User: The target is a DUF7848 domain-containing protein from an unclassified Streptomyces: MPQRPSETGTGGKSRSYRFREFTLIPDDLPDAEPVTHALQCAVCEDQGDAKTDLAAAKAWAVRHLRSNPEHFTYRHIVQRPYRFQPGAWQ

The starting design is a 64-residue minibinder: MSMMMMRWRGKTEKEELEALLDTLLDTGVKLARKAKGEDRKKIIEQFVDTYEEMLEYLEELEKE

Backbone model:
């Protein structure tokens, strides 16, 4: 857990101003969760497993269409990780 | 065509195969939508089988 900077001991009860800008960016750290894809049938709401490979996620949908030849509409669900990146102290 | 070439420039064999799978799927779905009854089921069965075979090949490429 990062330590909060203490106030300097040079005098009164004043508080110092320290703050950091944060930006919300894609999480590209080595241990970040992968981007995943899933397809969900828009007709019956059955959903395939999430996959890192979109072609593999679509395989569920084509098998679902084989079993349900009238179900042509699907939702593409993407999970993409983001994180706040701290800037310098100001 | 030129837009497809621009999107594929610098792509790996894996990315090229993925794009081919997307084109095959799009074509298969369009044919299936125009068909009815048993013809539709036959068309869907054919392109699903092809899609799954090509996906297996794609998965083998990922191991290399």
């Amino acid at each position: 857990m990062p330590q909060r900077p203490s106030e300097t001991g040079t005098g009164g009860k004043s508080r110092s101003y320290r703050f950091r800008e944060f930006t919300l960016i894609p999480d590209d750290l080595p241990d970040a969760e992968p981007v995943t894809h899933a397809l969900q049938c828009a007709v019956c709401e059955d959903q395939g497993d999430a996959k890192t490979d979109l072609a593999a996620a679509k395989a569920w949908a084509v098998r679902h269409l084989r079993s349900n030849p009238e179900h042509f509409t699907y939702r593409h669900i993407v999970q993409r990780p983001y994180r706040f990146q701290p800037g310098a102290w100001q | 065509m030129s837009m497809m070439m621009m999107r594929w420039r610098g792509k790996t064999e894996k990315e090229e195969l993925e794009a081919l799978l997307d084109t095959l799927l799009d074509t298969g779905v369009k044919l299936a939508r125009k068909a009815k009854g048993e013809d539709r089921k036959k068309i869907i069965e054919q392109f699903v089988d092809t899609y799954e075979e090509m996906l297996e090949y794609l998965e083998e490429l990922e191991k290399e």

How does it sit on the target?

Model: The structures, like every gain, loss or neutral effect here, are computed rather than measured. The binder's second and third helices cover a target helix running through Ala55, Val62 and Leu65, along with the loop holding Pro69 and Phe72. Around this largely hydrophobic patch, the binder forms salt bridges: Asp22 to target Lys58, Asp49 to target Arg66, and Glu52 to target Arg63 and Arg66. This design is our first template, meaning the best so far, on which each mutation is made.

User: What is your verdict on I44T: a help, a hindrance, or neither?

Model: A large hindrance to predicted binding. Binder Ile44, on the third helix, rests against target Leu65, Arg66 and Pro69. With threonine, the candidate has no reliable placement, probably because a smaller, polar side chain fills that spot poorly.

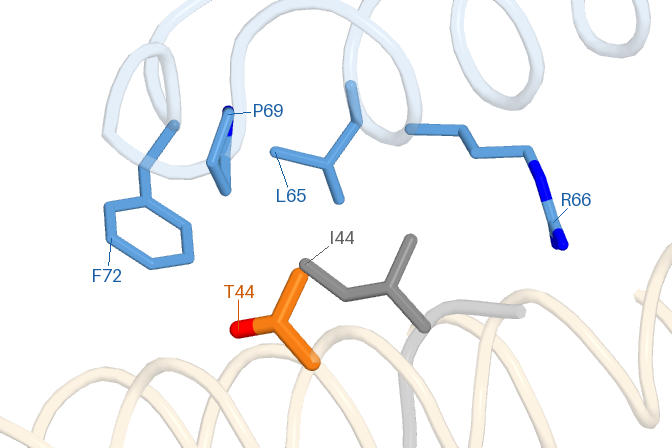
I44T, with the old side chain gray, the new one orange, and target Leu65, Arg66, Pro69 and Phe72 blue. Each close-up shows one of several predicted models, with close polar atoms joined by dashes; the discussion ignores those that don't recur across predictions.

User: Describe the change in predicted affinity from F47Y.

Model: Predicted affinity falls sharply. Binder Phe47, on the third helix, lies against target Leu65, and tyrosine leaves the docking uncertain. The added hydroxyl may be hard to accommodate in nonpolar surroundings.

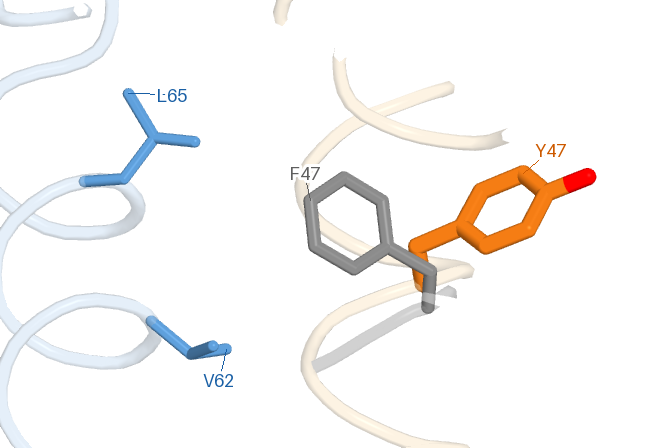
F47Y with target Val62 and Leu65.

User: Does A32Y improve affinity?

Model: No, modelled affinity drops. Binder Ala32, on the second helix, touches target Phe72, whereas tyrosine yields no convincing complex. There is probably room for a methyl group but not a ring.

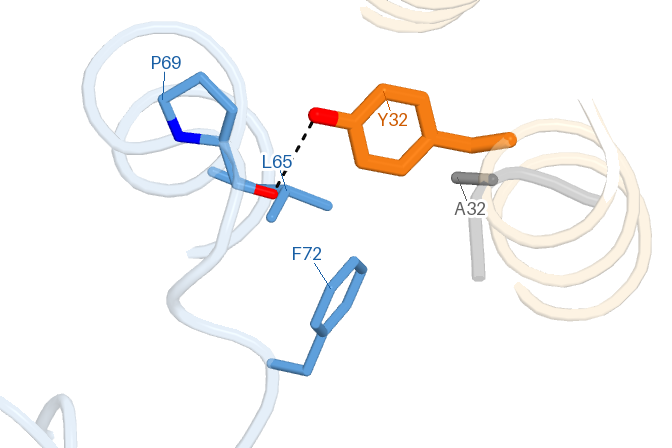
A32Y with target Leu65, Pro69 and Phe72.

User: Does V29E cost us anything in binding?

Model: Yes, much of the predicted binding is lost. Binder Val29, on the second helix, also meets target Phe72, and with glutamate no clear binding mode emerges. A charged group is likely a poor replacement for hydrophobic contact with that ring.

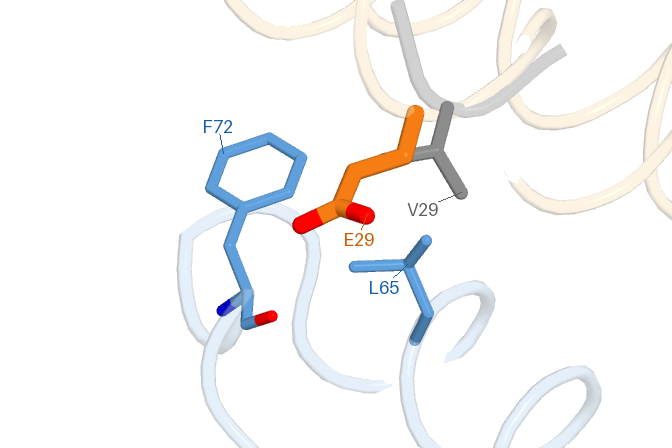
V29E with target Leu65 and Phe72.

User: By your best estimate, does L55P strengthen, weaken or preserve binding?

Model: It weakens it greatly, by this prediction. Binder Leu55 covers target Ala55 and Ala56, while the proline candidate cannot be placed reliably. Proline lacks leucine's reach and a backbone hydrogen-bond donor, so it may both remove packing and distort the third helix.

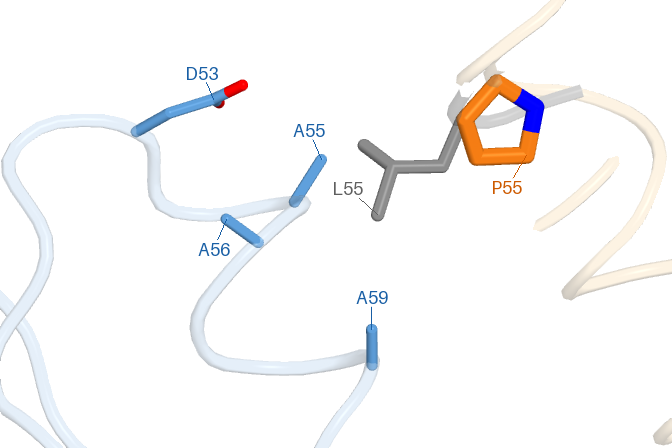
L55P with target Asp53, Ala55, Ala56 and Ala59.

User: Evaluate Y51D: better binder, worse binder, or equivalent?

Model: A far worse binder, as modelled. Binder Tyr51, on the third helix, lies across target Lys58, Ala59 and Val62 and hydrogen-bonds to the backbone of target Ala55. Aspartate gives no dependable complex, presumably being too short and polar for either job.

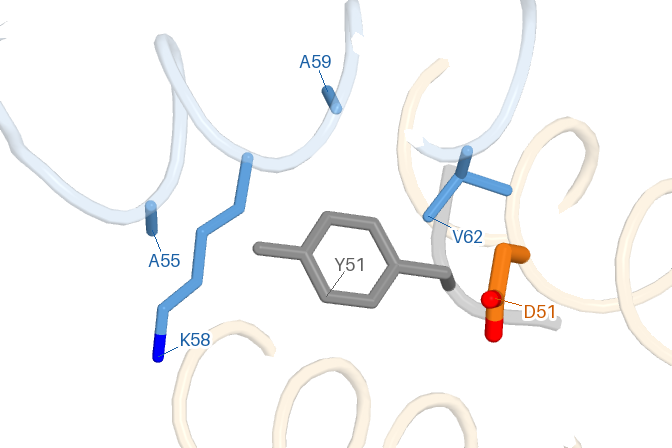
Y51D with target Ala55, Lys58, Ala59 and Val62.

User: Is V48E a help, a hindrance, or neither?

Model: A predicted hindrance. Binder Val48, on the third helix, contacts target Val62 and Arg66. Glutamate keeps these, reaches target Arg63 and forms a salt bridge with Arg66, which binder Glu45 now touches too. However, binder Glu52 loses its packing against Arg63 and its bridge to Arg66. The cost of putting a charge beside Val62 may outweigh the new pairing.

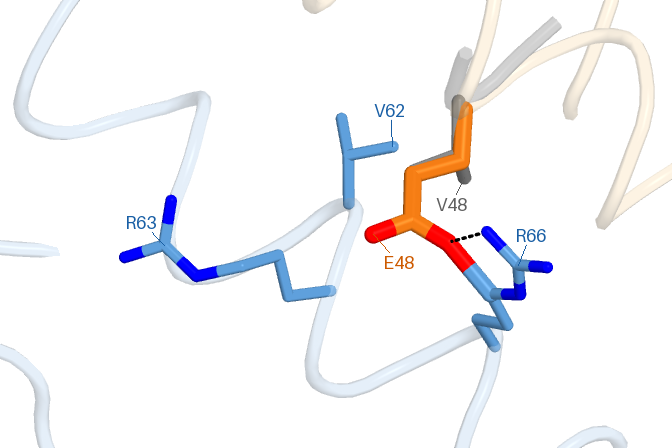
V48E with target Val62, Arg63 and Arg66.

User: How does predicted affinity change with T50E?

Model: Predicted affinity rises, and this candidate becomes the template. Neither threonine nor glutamate at this third-helix position keeps contact with the target, so contacts do not explain the gain. Glutamate's greater helix propensity might contribute.

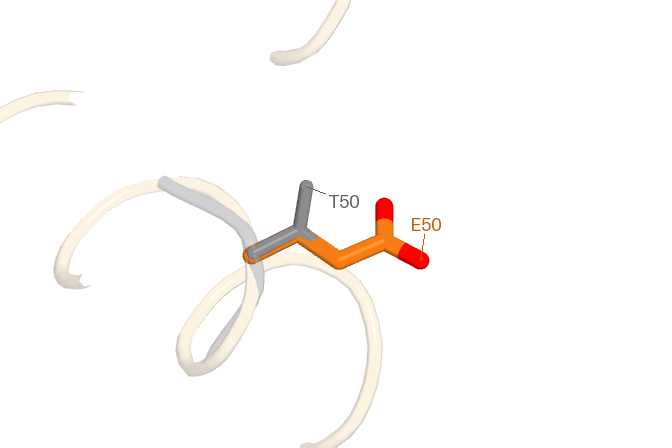
T50E, with no target residue near enough to draw.

User: Tell me whether V29Y improves affinity.

Model: No, computed affinity drops steeply. Binder Val29 sits against target Phe72, but tyrosine leaves the arrangement unresolved. Since glutamate also fares badly, the site seems to prefer a compact, nonpolar side chain.

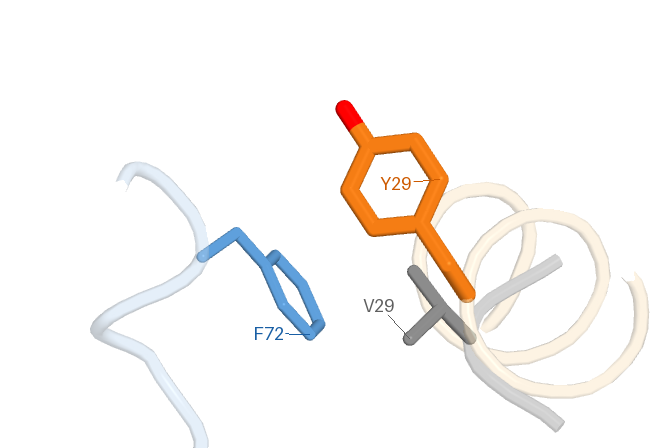
V29Y with target Phe72.

User: Does L21P cost any binding?

Model: Yes, the expected loss is large. Binder Leu21 only grazes target Ala55, yet with proline there is no trustworthy docking. Disruption of the second helix is a likelier cause than losing that light contact.

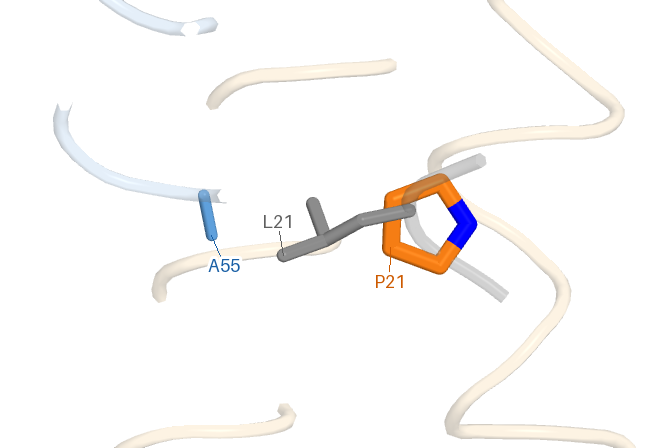
L21P with target Ala55.

User: Would you estimate that E45R strengthens, weakens or preserves binding?

Model: It weakens it, by the computed estimate. In the template, binder Glu45 on the third helix leans against target Arg66, whereas arginine hardly meets it. Repulsion between the positive charges is a plausible reason.

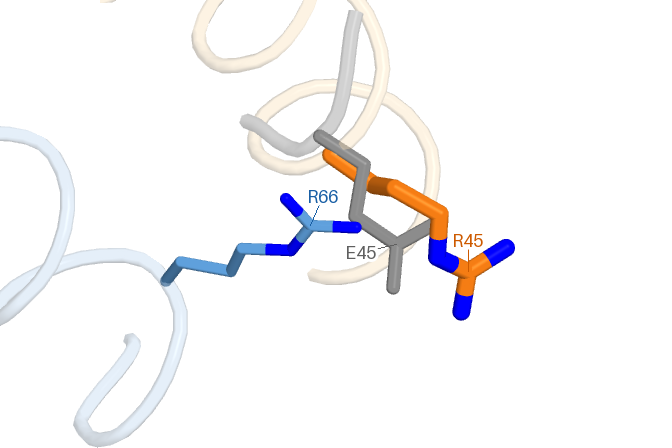
E45R with target Arg66.

User: Evaluate A32Y on the template carrying T50E: better, worse, or equivalent?

Model: A much worse binder in the prediction. The contact between binder Ala32 and target Phe72 again gives way to an uncertain complex, consistent with crowding.

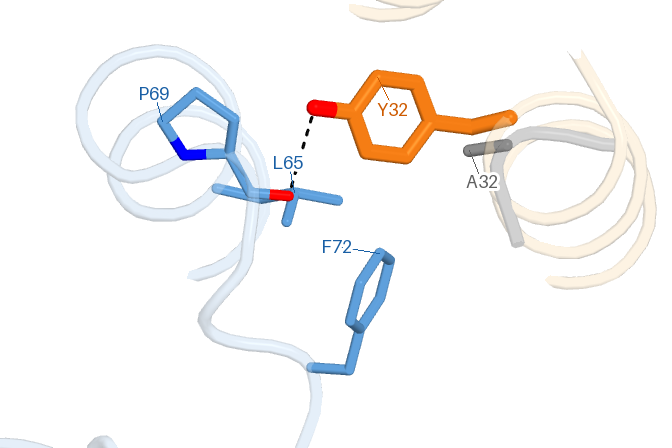
A32Y beside target Leu65, Pro69 and Phe72.

User: Your verdict on E45D: help, hindrance, or neither?

Model: A help to predicted binding, so it joins T50E in the template. Aspartate rests against target Arg66, as glutamate does. The shorter side chain may position its negative charge better, though the contacts show no clear difference.

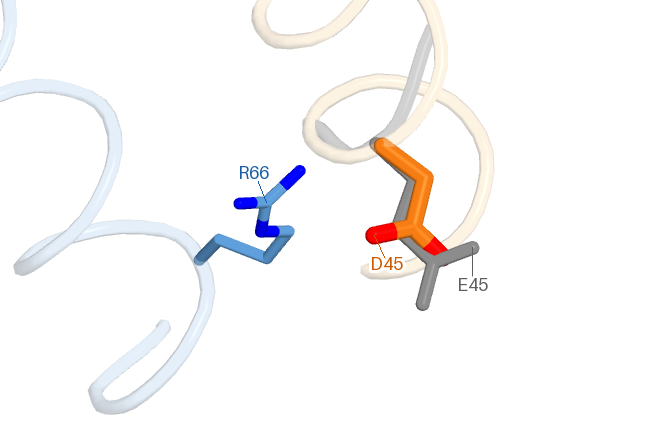
E45D with target Arg66.

User: Describe what R33M does to predicted affinity.

Model: Predicted affinity falls a long way. Binder Arg33, on the second helix, lies against target Phe72, and so does methionine. Elsewhere, binder Arg40 loses contact with target Pro69, and binder Phe47 with target Val62. Arginine may therefore help hold the wider interface in position.

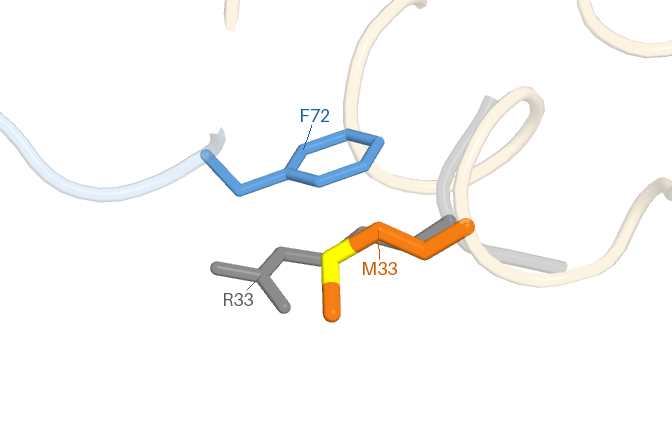
R33M with target Phe72.

User: Does T23H improve affinity for the target?

Model: No, modelled affinity is about steady, and the template keeps threonine. Neither residue at this second-helix position has a lasting target contact. Binder Leu25 picks up contact with target Lys58, without evident benefit.

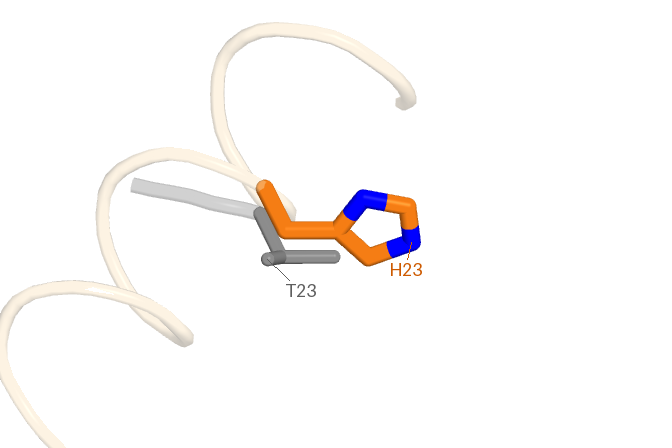
T23H, with no target residue close enough to show.

User: Does V48A cost us any binding?

Model: No, it gains predicted binding and enters the template. Binder Val48 presses on target Val62, Arg63 and Arg66, while alanine only brushes Val62 and Arg66. Binder Asp45 gains a salt bridge to Arg66, and binder Leu25 gains contact with target Lys58. Binder Glu52 loses the same contacts as with V48E, so those losses alone cannot explain either outcome. A small, neutral side chain may let Arg66 settle toward Asp45.

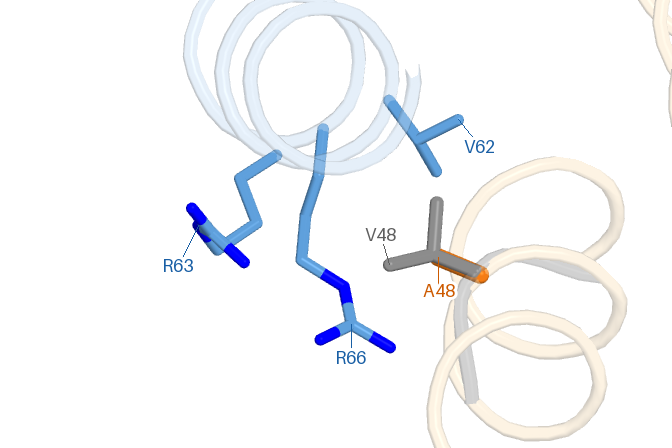
V48A with target Val62, Arg63 and Arg66.

User: What is your estimate for M3F: does it strengthen, weaken or preserve binding?

Model: It preserves it, by this prediction, and is not carried forward. The position is on the binder's first helix, where neither methionine nor phenylalanine steadily engages the target.

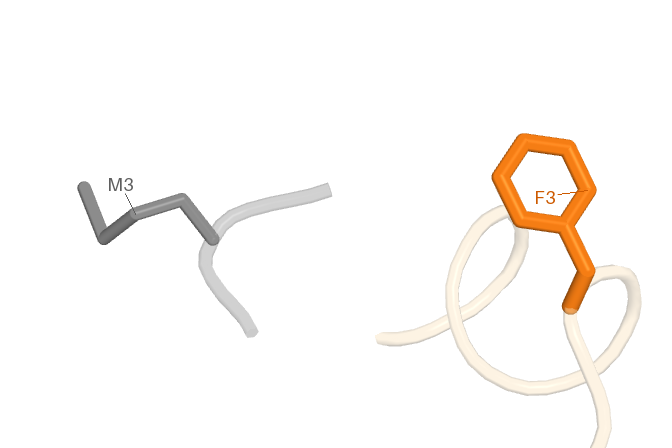
M3F, with the old binder laid onto the new pose and no target residue near enough to draw.

User: Evaluate E18I: better binder, worse binder, or equivalent?

Model: Equivalent, as computed, so the template stands. Binder Glu18, on the second helix, is near the like charge of target Asp53 in the starting design. In the current template it has no persistent target contact, and neither does isoleucine, so there may be little repulsion to relieve.

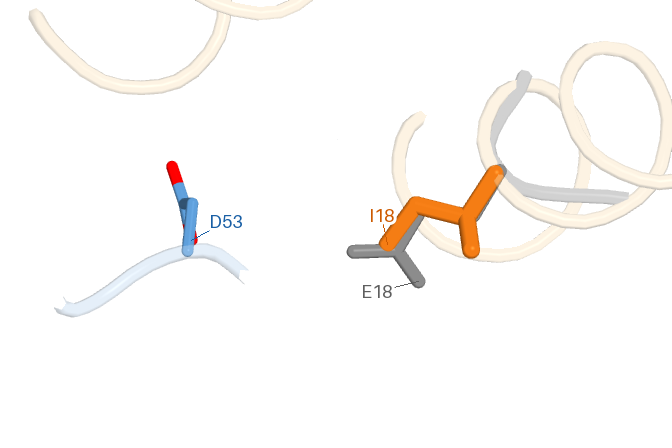
E18I with target Asp53.

User: Which design is best overall?

Model: The one carrying E45D/V48A/T50E: MSMMMMRWRGKTEKEELEALLDTLLDTGVKLARKAKGEDRKKIIDQFADEYEEMLEYLEELEKE

It is predicted to bind far better than the starting design, and its interface is modelled with confidence.

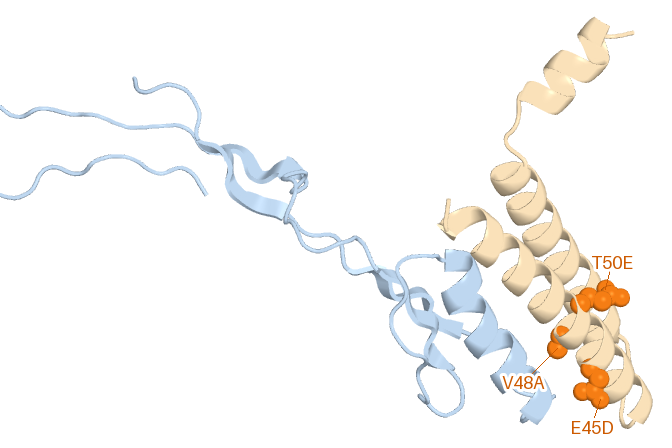
The final complex, with the target pale blue, the binder pale orange and the E45D/V48A/T50E side chains as orange spheres.

User: What does this target want from a binder?

Model: The predictions favor a closely fitted hydrophobic face bordered by acidic residues. Around target Phe72, they favor compact binder Val29 and Ala32, plus Arg33, for which methionine is no substitute. Along the target helix, they favor the binder's aliphatic Ile44 and Leu55, and Tyr51 with its ring and its hydrogen bond to the target backbone. Binder Phe47 is preferred over tyrosine, although it is not among the final design's steady contacts.

At the border, binder Asp22 pairs with target Lys58, binder Glu52 with target Arg63, and binder Asp45 and Asp49 with target Arg66. Of these binder positions, only 45 is varied, and aspartate does best there. The predictions also favor alanine at binder position 48 and, away from the interface, glutamate at 50.

In the binder, they argue against proline at helical positions 21 and 55, bulk at 29 or 32, polar or charged replacements within the hydrophobic face, and a positive charge at 45, facing target Arg66.